Tuning a nanobody against a bacterial J domain-containing protein

Target sequence: MNHINRCYEILGLQPGVTLEQVKQAYRDLTMVWHPDRFSHNPRLQEKAQEELKKINEAYEVLKSSTFSASANTHSSSSASSTDERSDSQKTRQSNSY

Starting nanobody: DVQLVESGGGVVQPGGSLRLSCVASGYTFRILDMGWYRQAPGKEREKVAHIIVRSLIDYADSAKGRFTISRDESKNTVYLQMNSLRPEDTAAYYCRAFVGFSGPYYWGQGTLVTVSS

Co-folded model of the target and the binder:
Amino acid sequence: MNHINRCYEILGLQPGVTLEQVKQAYRDLTMVWHPDRFSHNPRLQEKAQEELKKINEAYEVLKSSTFSASANTHSSSSASSTDERSDSQKTRQSNSY
Amino acid sequence: DVQLVESGGGVVQPGGSLRLSCVASGYTFRILDMGWYRQAPGKEREKVAHIIVRSLIDYADSAKGRFTISRDESKNTVYLQMNSLRPEDTAAYYCRAFVGFSGPYYWGQGTLVTVSS
């Protein structure tokens, strides 16, 4: 039921953070667990690879779900397209793209 | 701002023990790597021990069997128990932490350990 929440926990995040924060946490953890940091100790290297596998799986779940949620949760954040009510002359600068 | 505050340094005789503490505060994201480095006069700073994301502990060879690193997650505090101290352990001991999103590692100001023979 809360598989999504476990994925946030694996990345050390609260549920509902932005996709950019999810990507940043992923990068931080891949740096921290990078196997090359543990090449001197095969046991630690194996553990780091196991942690990276969990982190990669959690990231894929959140990337997929956050993309879906972002596309569907328009009412709370798509107030931003309503916020795009660029008045007249803003057609050139408005977020009409 | 992230702050690391070390304590527990001092002067001891060879064979003695000290326990260092490092408390981290002022961060917005989780600490992902936290531990200890040391620098003796005229030497390069070297790793002593660190804990990665709560569970993985890595010791330098010089620390194995004599030093124990531990963490109190509720206080964001890392400890270094140093036993069987030798004159060559004399150094400034620095706490270091990696905080997610914040970029580089953060350092404390250090605590001096002197093992007089």
């Amino acid at each position: 039921m809360n598989h999504i929440n476990r994925c946030y926990e694996i990345l050390g995040l609260q549920p509902g953070v932005t996709l950019e924060q999810v990507k940043q946490a992923y990068r931080d953890l891949t740096m921290v667990w990078h196997p090359d940091r543990f090449s001197h100790n095969p046991r630690l290297q194996e553990k780091a690879q196991e942690e990276l596998k969990k982190i990669n799986e959690a990231y894929e779940v959140l990337k997929s779900s956050t993309f879906s949620a972002s596309a569907n949760t328009h009412s709370s954040s798509s107030a931003s397209s309503t916020d795009e009510r660029s008045d007249s002359q803003k057609t050139r600068q408005s977020n009409s793209y | 701002d992230v702050q690391l505050v070390e304590s527990g340094g001092g002067v001891v005789q060879p064979g003695g023990s000290l326990r260092l503490s490092c408390v981290a505060s002022g961060y917005t994201f989780r600490i992902l790597d936290m531990g200890w480095y040391r620098q003796a006069p005229g030497k390069e700073r070297e790793k002593v021990a660190h804990i990665i994301v709560r569970s993985l502990i890595d010791y330098a060879d010089s620390a194995k069997g004599r030093f124990t690193i531990s963490r109190d997650e509720s206080k964001n505090t890392v400890y270094l128990q140093m036993n069987s101290l030798r004159p060559e352990d004399t150094a400034a001991y620095y706490c270091r932490a990696f905080v997610g999103f914040s970029g580089p590692y953060y350092w404390g100001q250090g605590t001096l350990v002197t093992v007089s023979s």

All structures and binding outcomes here come from a prediction model, not from measurement. Numbering runs sequentially along each chain, without an antibody scheme. Target residues are marked as such; all others are the nanobody's.

The starting design sits on a largely helical surface. In CDR1, L32 rests against target D28 and V32, and D33 forms a salt bridge with target R37. In CDR2, I52, V53 and L56 gather around target W33, while D58 hydrogen-bonds to target H40. CDR3 lays F98 beside L32, extends F101 toward target Q21 and Q24, and leaves R96 near the like-charged target R37. Each trial is compared with the reference, the best design so far.

Trial 1. Problem: F98 lies against target D28 and V32. Is F98→K predicted to bind better, worse or the same? Solution: Worse. The model cannot place the variant with confidence. Lysine might seem a partner for the aspartate, but it probably cannot replace the ring's broad nonpolar surface.

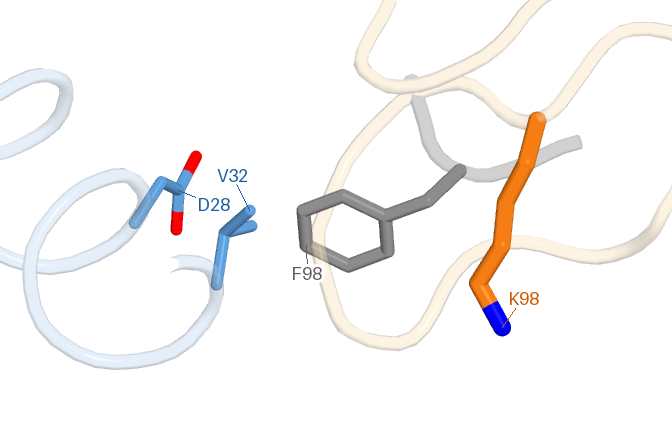
F98→K near target D28 and V32, with the old side chain gray, the new one orange and target residues blue. Only one of the repeated predictions is pictured each time, with dashes for its possible hydrogen bonds; the text counts only contacts that most of the models share.

Trial 2. Problem: D33 pairs with target R37. Rate D33→E: helps, hurts or neutral? Solution: It helps predicted binding and enters the reference. The salt bridge remains, and glutamate's extra methylene may let the charges meet more comfortably.

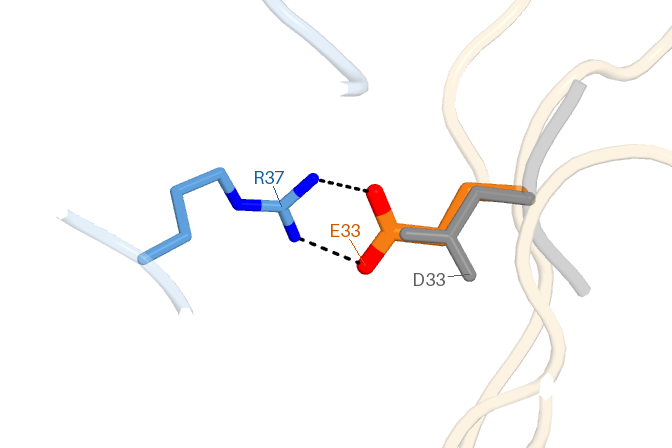
D33→E beside target R37.

Trial 3. Problem: G103, in CDR3, grazes target D28. Does G103→S show enhanced predicted affinity? Solution: No, diminished. Serine finds no lasting partner. R30 gains hydrogen bonds to the backbone of target L11 and G12, but L32, F98 and F101 each lose some packing. The loop may need glycine's conformational freedom.

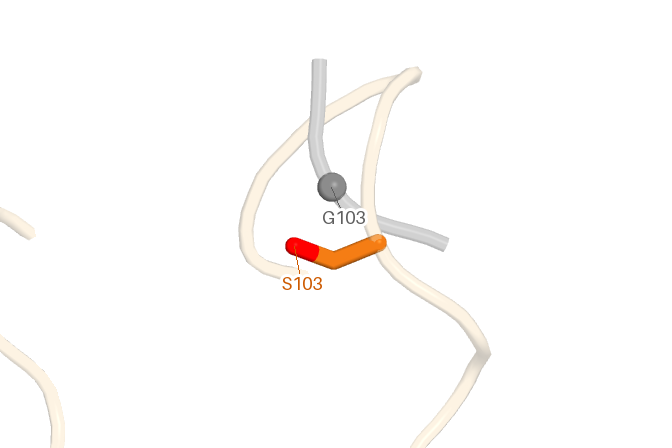
G103→S, with no target residue near enough to draw.

Trial 4. Problem: E33 bridges to target R37, and S102 brushes target D28. True or false: E33→D/S102→Y would cost some predicted binding. Solution: True, binding is lost. Aspartate keeps the bridge, while tyrosine settles against nothing on the target. Undoing trial 2 probably contributes; tyrosine's own effect is unknown.

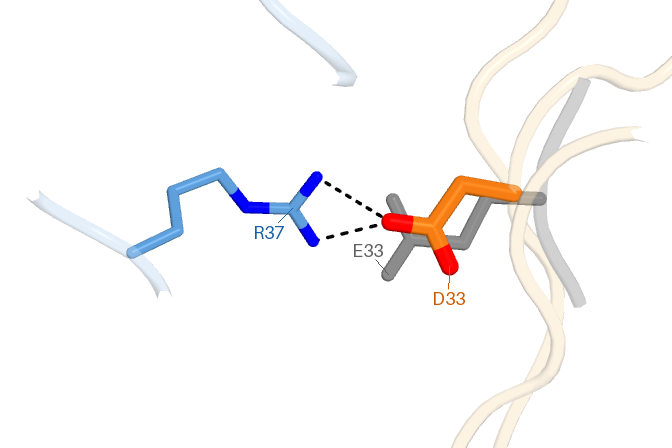
E33→D beside target R37.

Trial 5. Problem: F98 now covers target D28, M31 and V32. Is modelled binding better after F98→Y, or not? Solution: Not; it is about unchanged, and F98 stays. Tyrosine preserves the packing and hydrogen-bonds to target D28. The ring seems to be what matters, with the new bond perhaps only repaying the cost of taking the hydroxyl out of water.

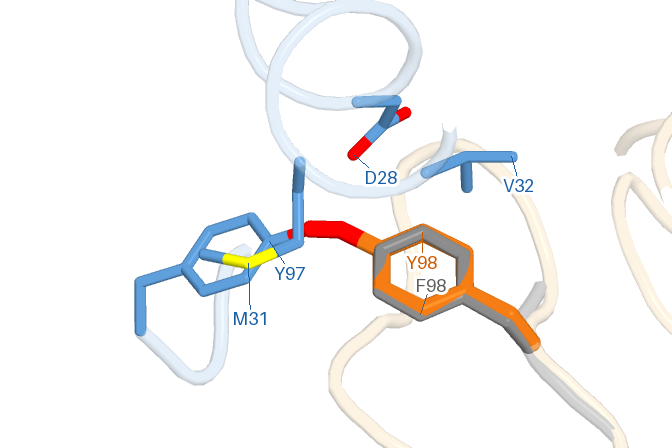
F98→Y near target D28, M31 and V32, with the old binder laid onto the new pose.

Trial 6. Problem: S55, in CDR2, has no persistent contact with the target. Is S55→G predicted to be better, worse or the same? Solution: Better, and it is kept. Glycine makes no contact either, but L56 now reaches target F38, while L32 leaves target V32 and V53 leaves target W33. These exchanges do not clearly explain the gain; glycine may ease the loop's turn.

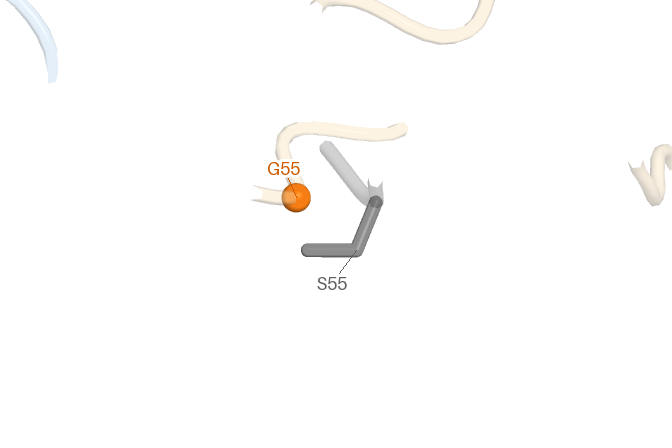
S55→G, with no target residue near enough to draw.

Trial 7. Problem: F29, in CDR1, leans on target L13. F101 lies along target Q21 and Q24, and a backbone hydrogen bond links it to target D28. Rate F29→Y/F101→Q: helps, hurts or neutral? Solution: It hurts predicted binding. Y29 loses hold of the target, and Q101 keeps its other contacts but gives up target Q21. Either loss could be responsible.

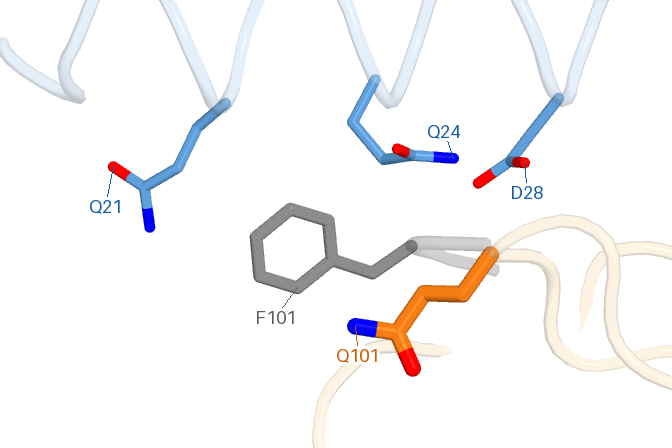
F101→Q near target Q21, Q24 and D28.

Trial 8. Problem: F101 still touches target Q21, Q24 and D28, while G103 stands clear. Does F101→Q/G103→S enhance computed affinity? Solution: No, it is diminished. Q101 again misses target Q21, and F98 slips off target D28, as it did with serine in trial 3. Both substitutions may contribute.

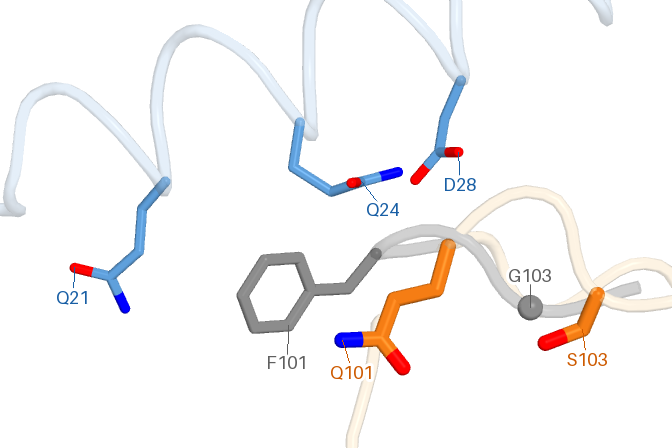
F101→Q/G103→S with target Q21, Q24 and D28.

Trial 9. Problem: Take the same F101, spanning target Q21 and Q24. True or false: F101→Q alone would cost predicted binding. Solution: True. The hydrogen bond to target D28 and the contact with target Q24 survive, so the lost packing against target Q21 is the likely cost in this reference.

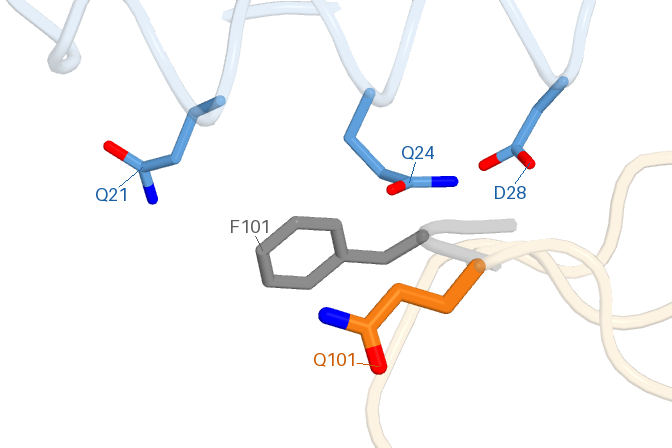
F101→Q near target Q21, Q24 and D28.

Trial 10. Problem: F29 meets target L13, and L56 nestles among target W33, F38 and L44. Is predicted binding better after F29→Y/L56→G, or not? Solution: Better, yes, and both are carried forward. Y29 keeps target L13 and hydrogen-bonds to the backbone of target L11 and G12. G56 only skims the surface, but R54 gains a backbone hydrogen bond with target K47, and D58 bonds to target N41. Removing leucine may let CDR2 settle differently, though neither substitution is tested alone.

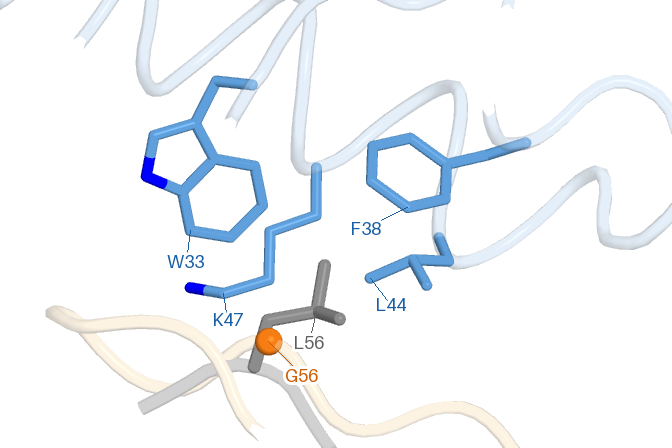
L56→G near target W33, F38, L44 and K47.

Trial 11. Problem: L32 and F98 both touch target D28, and F98 also covers target M31 and V32. Is L32→G/F98→V predicted to be better, worse or the same? Solution: Far worse, with no reliable placement on the target. Shrinking both side chains probably hollows out the central contact, but their shares cannot be separated.

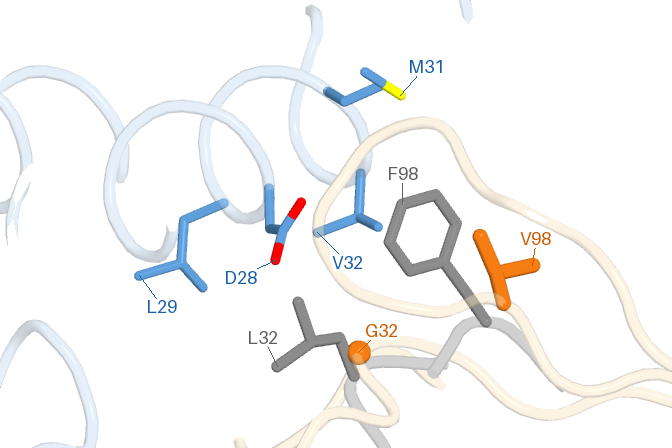
L32→G/F98→V near target D28, L29, M31 and V32, with the variant laid onto the earlier design's pose.

Trial 12. Problem: D58 hydrogen-bonds to target H40 and N41, and F98 covers target D28, M31 and V32. Rate D58→G/F98→I: helps, hurts or neutral? Solution: It hurts predicted binding greatly, and the pose becomes uncertain. Glycine removes the hydrogen-bonding side chain, and branched isoleucine may be a poor stand-in for a flat ring. Either could explain the drop.

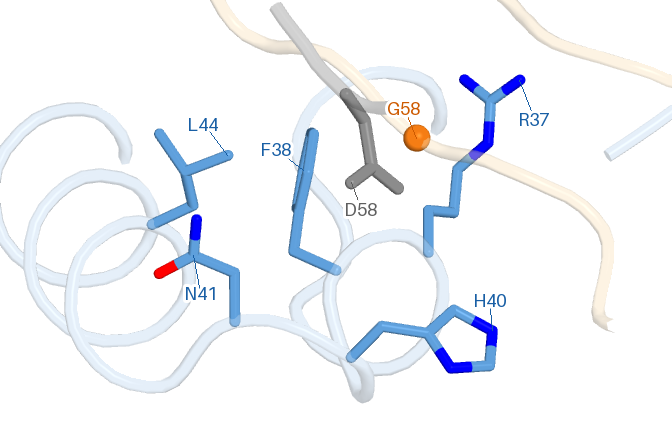
D58→G near target H40, N41 and L44.

Trial 13. Problem: G103 makes no lasting target contact in the current reference. Does G103→S enhance predicted affinity here? Solution: No, it is diminished. Serine gains nothing, F98 again loses target D28, and F101 loses target A25. The recurring slip suggests that glycine helps position the loop's rings.

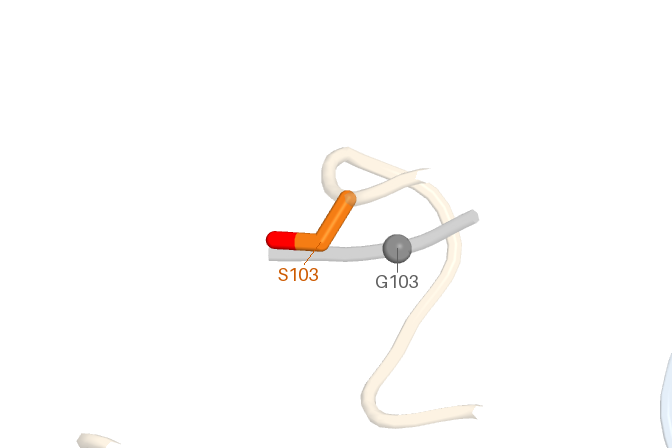
G103→S, with no target residue near enough to draw.

Trial 14. Problem: Y29 holds the target's L11–L13 loop, and F101 lies over target Q21, Q24 and A25. True or false: Y29→F/F101→Y would cost predicted binding. Solution: False; binding is roughly retained, and the reference stands. F29 disengages and Y101 leaves target A25, but S102 gains hydrogen bonds to target D28. Gains may offset losses, or Y29's bonds may count for little.

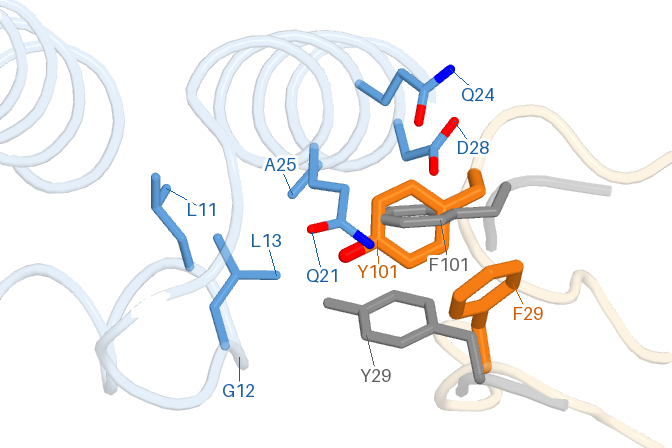
Y29→F/F101→Y with target L11, G12, L13, Q21, Q24, A25 and D28.

Trial 15. Problem: E33 forms the salt bridge with target R37. Is modelled binding better after E33→Y, or not? Solution: Not. It is far worse. Tyrosine only glances off target V32 and R37. Without the acid, the bridge is gone, and repulsion between R96 and target R37 may go unbalanced.

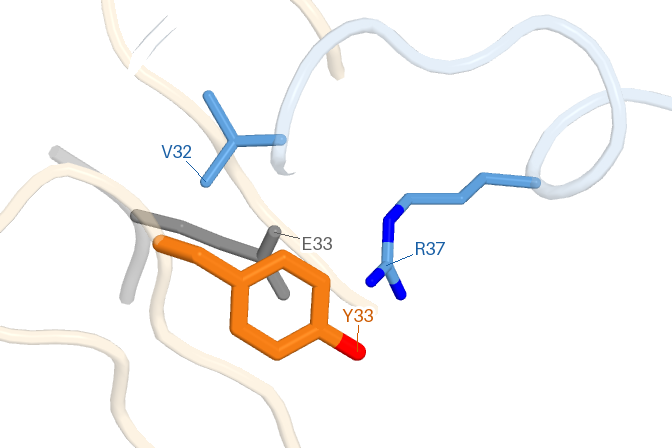
E33→Y near target V32 and R37.

Trial 16. Problem: F101 contacts target Q21, Q24, A25 and D28, while its CDR3 neighbor P104 has no regular target partner. Is F101→Q/P104→Q predicted to be better, worse or the same? Solution: Better, and both are kept. Q101 now lies against target Q21 and hydrogen-bonds to its backbone, retaining target Q24 and D28. Q104 stays clear, and Y29 loses target G12 and L13. Removing proline may free the loop to position glutamine, but the reference has also changed since trial 9, so the credit is uncertain.

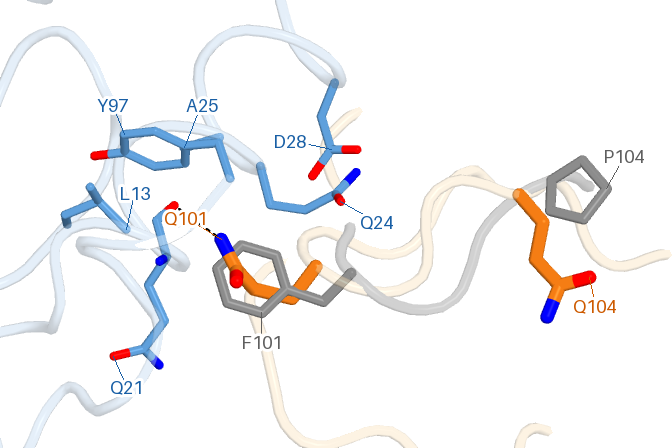
F101→Q/P104→Q with target Q21, Q24, A25 and D28.

The best design carries F29→Y/D33→E/S55→G/L56→G/F101→Q/P104→Q. It is predicted to bind far better than the start, with a confidently modelled interface.

Final nanobody: DVQLVESGGGVVQPGGSLRLSCVASGYTYRILEMGWYRQAPGKEREKVAHIIVRGGIDYADSAKGRFTISRDESKNTVYLQMNSLRPEDTAAYYCRAFVGQSGQYYWGQGTLVTVSS

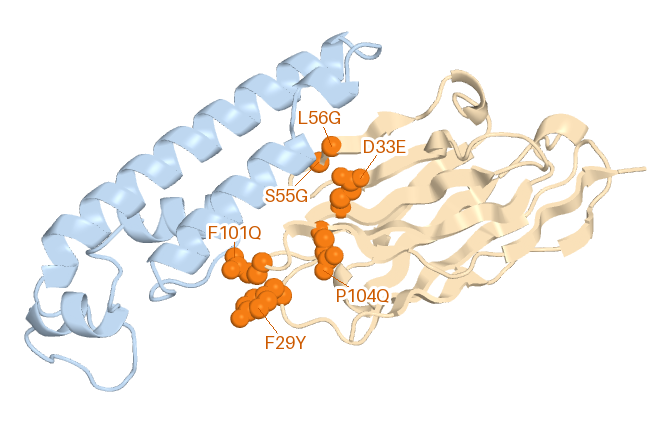
The final complex, with the target pale blue, the binder pale orange and side chains that differ from the start as orange spheres.

For this target, the predictions favor an acid at nanobody position 33 facing target R37, glutamate over aspartate, and an aromatic ring at 98 over target D28, M31 and V32. Around these, L32 meets target D28 and L29, I52 covers target W33 and F38, R54 pairs with target E51, and D58 bonds to target N41, although none of these is varied alone.

Glycine is favored at 55 and 103, and at 56 in company with Y29. Position 101 appears to need a side chain that reaches target Q21: a ring, or glutamine in the final setting with Q104. The predictions advise against tyrosine at 33, lysine at 98, serine at 103, and trading the ring at 98 for a branched side chain while also stripping L32 or D58.